Q: The starting design is an 89-residue minibinder against a ribosomal subunit interface protein from Burkholderiaceae, or possibly one domain of it.

Target sequence: MRRTISDWTFRIMVEIQFENLPQSDAIEAAVNRFVMRLEATLCETTRCRVSVAADASRPVSGGPFFVHIEVDTPEKDLVSDEVSDIDVCVALLNAFHDMQTRARAHMRNERVALSACDRTLAGYRPRA

Starting design: NPPPEDRRYRRLRAAAERKLRRFFRLAEDTDEEDWRIAIAALVQQIFEEFKEDGESKEDAKEFIRRNVKKLPGGFDAVRDLFYKILKEQ

Predicted structure:
Amino acid sequence: MRRTISDWTFRIMVEIQFENLPQSDAIEAAVNRFVMRLEATLCETTRCRVSVAADASRPVSGGPFFVHIEVDTPEKDLVSDEVSDIDVCVALLNAFHDMQTRARAHMRNERVALSACDRTLAGYRPRA
Amino acid sequence: NPPPEDRRYRRLRAAAERKLRRFFRLAEDTDEEDWRIAIAALVQQIFEEFKEDGESKEDAKEFIRRNVKKLPGGFDAVRDLFYKILKEQ
Repeated sequence: MRRTISDWTFRIMVEIQFENLPQSDAIEAAVNRFVMRLEATLCETTRCRVSVAADASRPVSGGPFFVHIEVDTPEKDLVSDEVSDIDVCVALLNAFHDMQTRARAHMRNERVALSACDRTLAGYRPRA
Repeated sequence: NPPPEDRRYRRLRAAAERKLRRFFRLAEDTDEEDWRIAIAALVQQIFEEFKEDGESKEDAKEFIRRNVKKLPGGFDAVRDLFYKILKEQ
């Protein structure tokens, strides 16, 4: 179990938890890069928690692996579905793809909410 | 007399081949940068596994190149990303 501290000090705190498998520099680097892309989508993210777990019954040569992601935003916490795959890199990719989809949907919903508020300001409404 | 070492070598390469083959079955709507991140992680994992078995990084590169070359077509852009990432190593 290990957490990366060097990359998060400038933008976002990234916590990585390894369960039933050894720490991996390759996984840590990938997570940090994926989180940087999430930060670009979400604007104001303070913390991202990533859990990478192997099957407790001892995976045979690589799986299944389980990846779960939680991201803190000012409006609410975003939580991925648990993603599994026999290959940990595929599980990571699919989990971050799911989280990126959720992040984009979250930002669209925030824009819709802001537009609803703007309609009360547009009592005088020219047609566009 | 070399069966145990040959068996471990074969197992290592079979496991790596399964990882590479599995990777090419990912969804096509994945962003190219996400592909690049995942491919770099996979390559580094294979490097680490080969290193633990006493194999050189150059042997791991050659192994990846051979397997990426022979995987089915339809993902030429992904194959090119593998070659690019291997060249950077």

How does the binder sit?

A: Its first two helices and the loop between them cover a mostly helical patch. In helix 1, binder R22 forms a salt bridge with target D85, while binder F23 and L26 rest on target V90. The loop's D31 and D34 pair with target R37. In helix 2, I37 lies against target A30, R33 and F34, and binder A38 and L42 meet target L93 and C89, respectively. All structures are computed, and each outcome comes from comparing predicted interfaces, not from measurement.

Q: Each step alters the incumbent, the best binder so far. What does L26N/D31N/I37F do?

A: Binder L26 touches target V90 and L93, D31 pairs with target R37, and I37 sits against target A30, R33 and F34. The variant ranks far lower and cannot be placed reliably. Lost hydrophobic contact, lost charge or crowding could each be responsible.

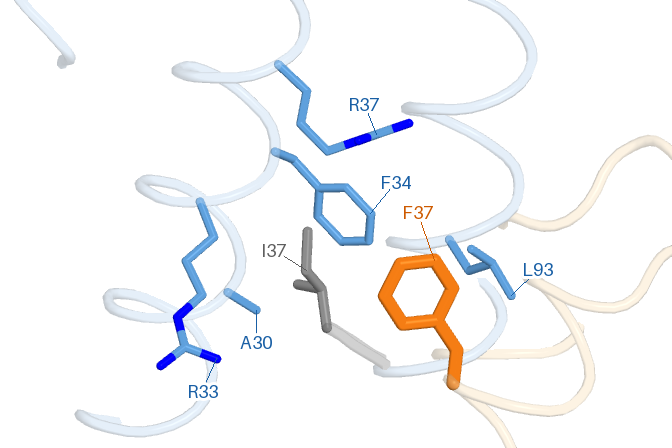
Binder I37F, laid onto the earlier pose near target A30, R33 and F34, with the old side chain gray, the new one orange and target residues blue. Throughout, dashed lines are the polar contacts of just the one model drawn; the description keeps to bonds found in a majority of the models.

Q: What about D34F alone?

A: Binder D34 touches target F34 and pairs with target R37. Replacing it gives a poorer predicted binder. The ring reaches target F34, R37, F96, H97 and Q100, but this wider contact apparently does not repay the lost salt bridge.

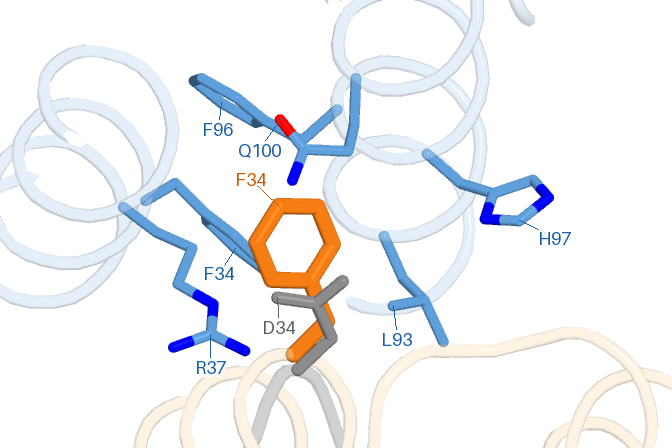
Binder D34F with target F34, R37, F96, H97 and Q100.

Q: And L26W/E33W?

A: Binder L26 lies on target V90 and L93, and the loop's E33 on target R37. This pair ranks far lower, with no dependable pose. The tryptophans may be too bulky, though neither can be blamed separately.

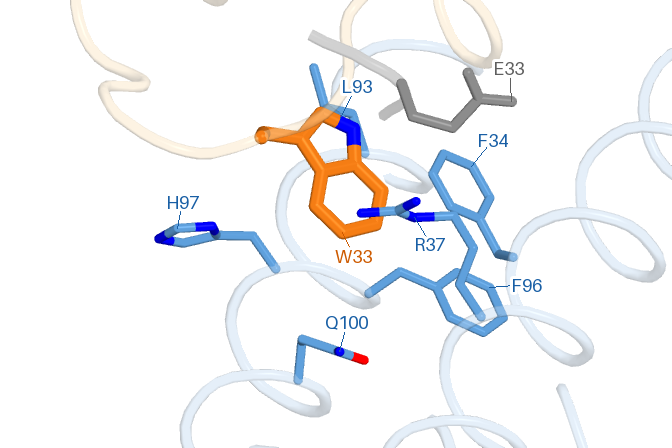
Binder E33W, laid onto the earlier pose near target F34, R37 and H97.

Q: How does A38L fare?

A: Binder A38 faces target L93 from helix 2. With leucine there, the design ranks lower. It touches target C89 as well as L93, but binder R22 loses target I86 and binder T30 loses target L93, suggesting that the larger side chain shifts the fit.

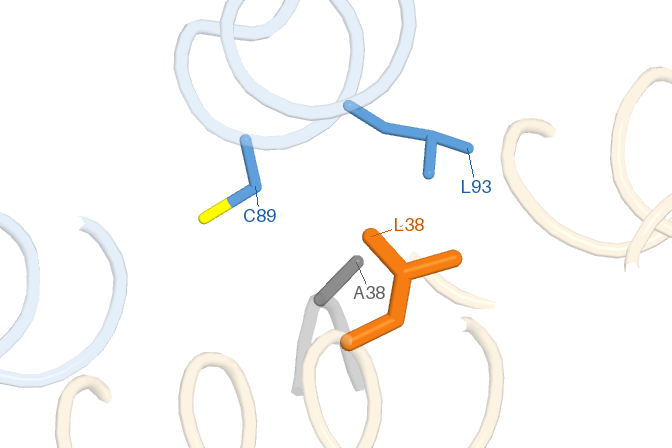
Binder A38L with target C89 and L93.

Q: What comes of D29Q/E33D in the loop?

A: Binder D29 only grazes target H97, and E33 leans on target R37. The result is a poorer predicted binder. The new D33 forms a salt bridge with target R37, while Q29 has no lasting contact and binder L26 leaves target L93. Those losses may outweigh the new pairing.

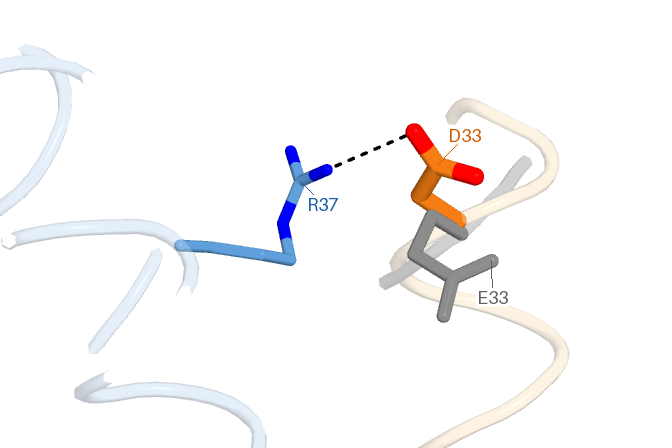
Binder E33D with target R37.

Q: And R11Q/R22H/E33R?

A: Binder R11 has no regular partner, R22 pairs with target D85 and touches target I86 and V90, and E33 meets target R37. The variant ranks higher and becomes the incumbent. Binder H22 keeps those neighbours and hydrogen-bonds to target D85, Q11 stays free, and binder R33 lies against the similarly charged target R37. Histidine may fit its site more neatly, but the contacts do not clearly explain the gain.

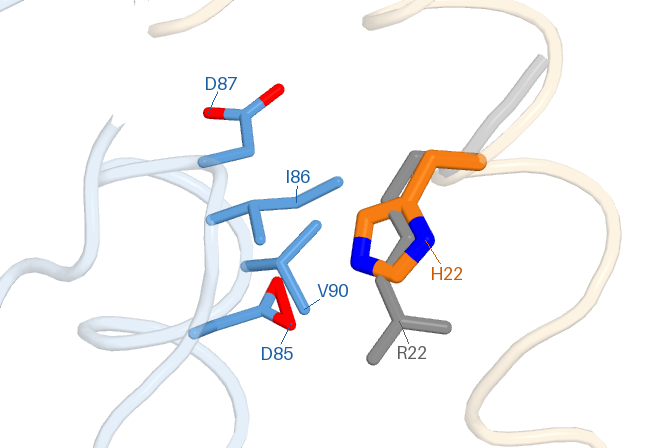
Binder R22H with target D85, I86, D87 and V90.

Q: What does A38L do on this new background?

A: It again replaces the alanine facing target L93. This time the design ranks far lower, and its placement is uncertain. Both attempts suggest that there is little room at binder position 38.

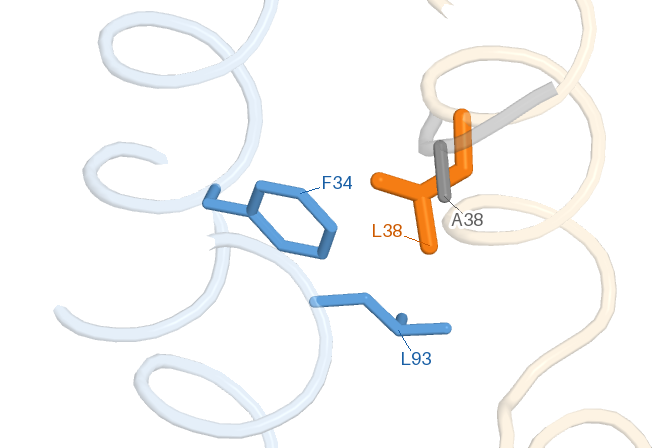
Binder A38L with target F34 and L93.

Q: What about L26A/Q44N?

A: Binder L26 now touches only target V90, and Q44 touches target A26. Shortening both gives a better predicted binder, which is carried forward. The new alanine makes no persistent contact, and N44 just brushes target A26. Less bulk may let the helices settle closer, though neither change is tested alone.

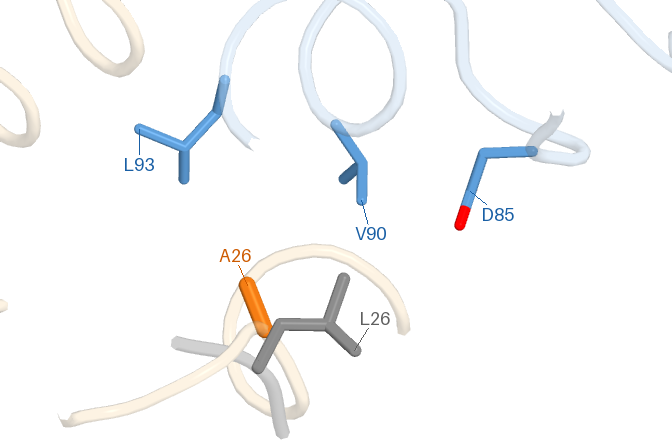
Binder L26A with target D85, V90 and L93.

Q: How about R36D?

A: Binder R36, near target R33 in the starting design, has no stable contact in the incumbent. Reversing its charge ranks higher, and the change is kept. D36 forms salt bridges with target R33 and R37, the likely source of the gain. Binder D31 gives up its bridge to target R37, and binder R33 also leaves that arginine, lying against target L93 and H97 and hydrogen-bonding to target N94.

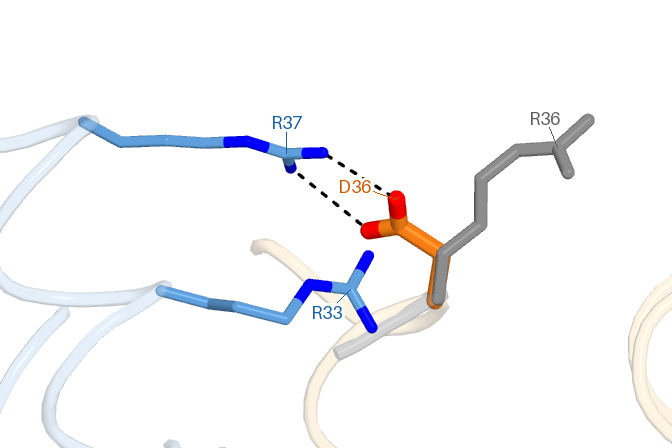
Binder R36D with target R33 and R37.

Q: What happens with R33E/D80A?

A: Binder R33 holds those contacts with target L93, N94 and H97, while D80 in helix 4 has none. The design ranks lower. E33 finds a salt bridge with target R104 instead, A80 stays free, and binder E48 no longer rests against target A26. Arginine's contacts seem to be worth more than the new bridge.

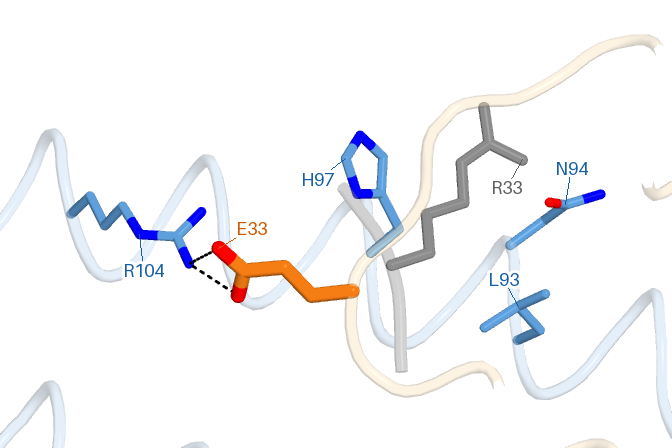
Binder R33E with target L93, N94, H97 and R104.

Q: And A15I/F23V/R33E?

A: Binder A15 has no regular contact, F23 covers target V90, and binder R33 spans target L93, N94 and H97. This too is a poorer predicted binder. I15 stays free, V23 only skims target D87 and V90, and E33 again pairs with target R104. Binder E32 and W35 gain contacts, but binder L42 and Q45 lose target C89. R33E, shared with the previous step, is a plausible cause, and the smaller valine may contribute.

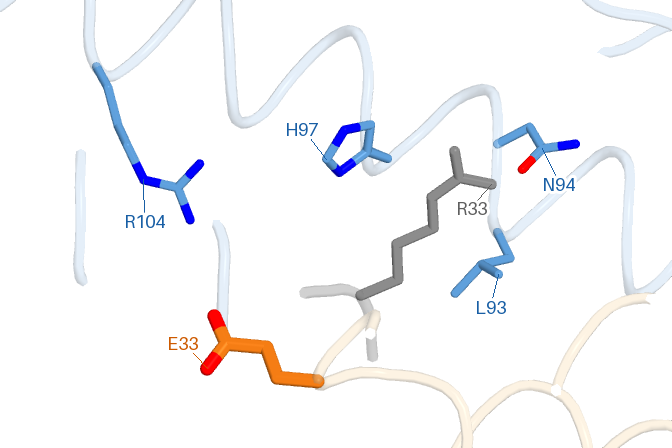
Binder R33E beside target L93, N94, H97 and R104.

Q: What does D36W/I37A/A40Y do to helix 2?

A: Binder D36 bridges target R33 and R37, I37 nestles among target A30, R33, F34 and R37, and A40 grazes target R33. The variant ranks far lower. W36 touches only target R33, A37 only target A30, and Y40 meets target A29. Binder E48 also loses its hydrogen bonds to target S24 and D25. Giving up both charge pairing and central packing probably explains the drop.

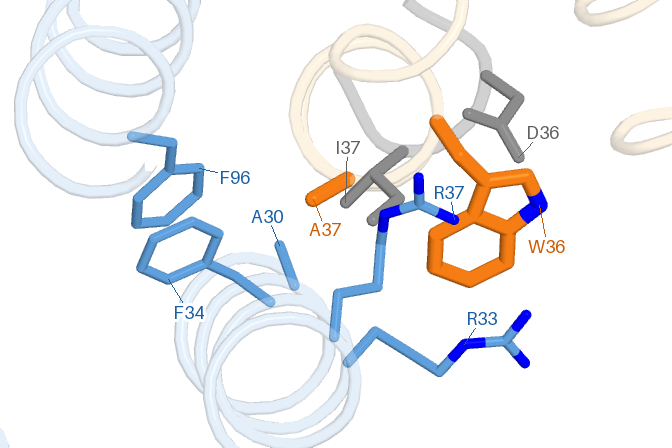
Binder I37A and D36W with target A30, R33, F34 and R37.

Q: What about A41Y alone?

A: Binder A41 lightly touches target A26, A30 and C89. Tyrosine makes a far poorer predicted binder, with no trustworthy pose. The alanine probably marks a close approach between the helices, where a ring cannot fit.

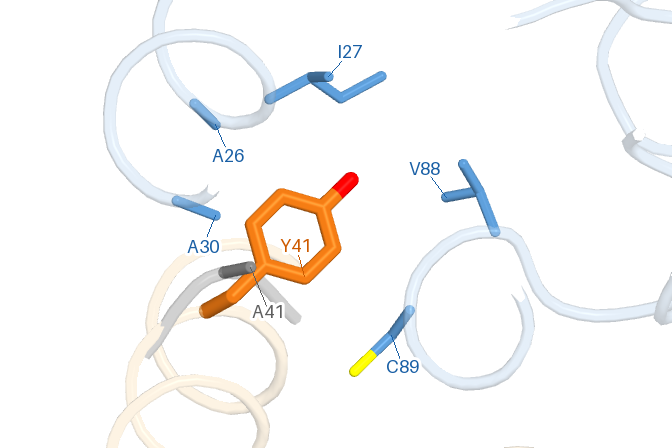
Binder A41Y with target A26, I27, A30, V88 and C89.

Q: And D34L/L42E/Q45Y?

A: Binder D34 touches target F34 and pairs with target R37, L42 covers target C89, and Q45 meets target A26 and C89. The design ranks far lower, and no reliable arrangement emerges. Removing the salt bridge and putting a charge into a hydrophobic contact are both plausible costs, but the changes cannot be separated.

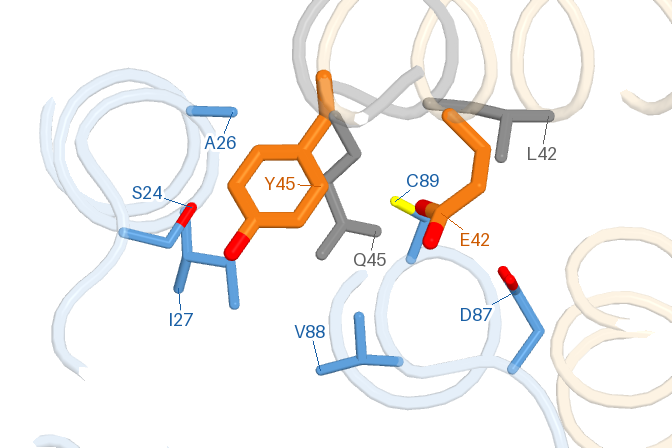
Binder Q45Y and L42E, laid onto the earlier pose near target A26, D87 and C89.

Q: How does L42Y/Q45F/E48K turn out?

A: Binder L42 and Q45 share target C89, with Q45 also on target A26. Binder E48, although near the acidic target D25, hydrogen-bonds to target S24 and the backbone of target D25 and A26. The outcome is a far poorer predicted binder. F45 reaches target A26, I27, V88 and C89, but Y42 hardly meets target D87 and C89, and K48 has no lasting partner. Binder R33 also leaves its site and nears target R104. Lysine cannot accept glutamate's hydrogen bonds, which may be part of the cost.

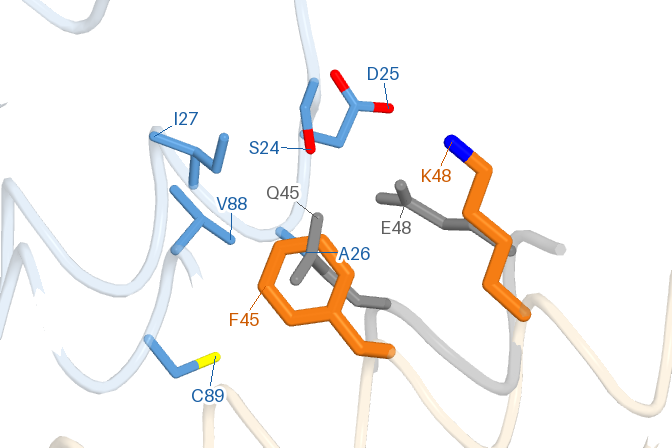
Binder Q45F and E48K with target S24, D25, A26, I27, V88 and C89.

Q: What about D36P/A40G?

A: Binder D36 pairs with target R33 and R37, and A40 sits at the edge of target R33. This variant ranks lower. P36 only brushes target R33, G40 has no stable contact, and binder R33 loses target L93 and N94. The missing salt bridges are a likely cause, and proline and glycine may also weaken the helix.

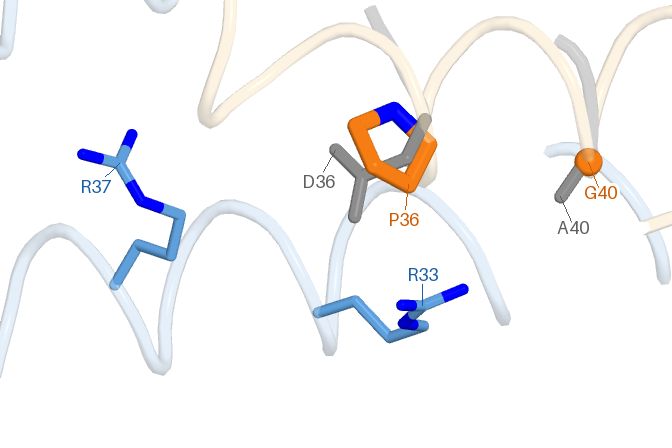
Binder D36P and A40G with target R33 and R37.

Q: Which design comes out best?

A: The incumbent carrying R11Q/R22H/L26A/E33R/R36D/Q44N. It ranks far higher than the start, and its interface is predicted with confidence.

Final design: NPPPEDRRYRQLRAAAERKLRHFFRAAEDTDERDWDIAIAALVNQIFEEFKEDGESKEDAKEFIRRNVKKLPGGFDAVRDLFYKILKEQ

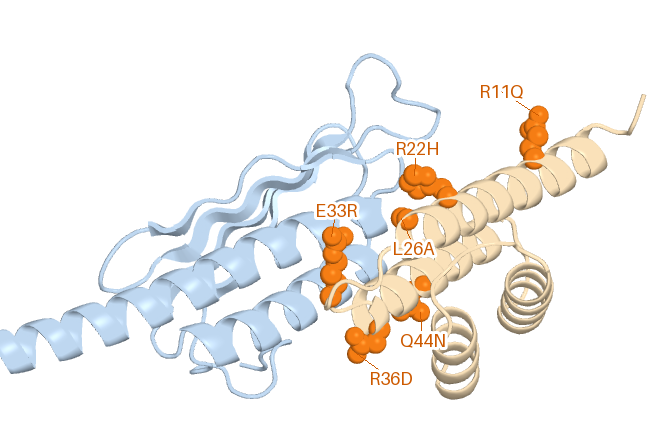
The whole final complex, with the target pale blue, the binder pale orange and side chains that differ from the start as orange spheres.

Q: What does this target want from a binder?

A: The predictions favor a closely fitted hydrophobic centre: binder I37 against target A30 and F34, F23 on target V90, and L42 on target C89, although these three are only ever changed alongside others. Small residues are favored at binder positions 38 and 41.

Around that centre, they favor acidic side chains at binder 34 and 36, facing target R37 and R33, each supported by a single change. Evidence from combined changes points to arginine at binder 33 beside target N94 and H97, histidine at binder 22 by target D85, glutamate at binder 48 for target S24 and the adjoining backbone, and shorter side chains at binder 26 and 44.

They disfavor bulk where the helices come close, removal of the acids at binder 34 and 36, and aromatic rings that add contact at the expense of a salt bridge.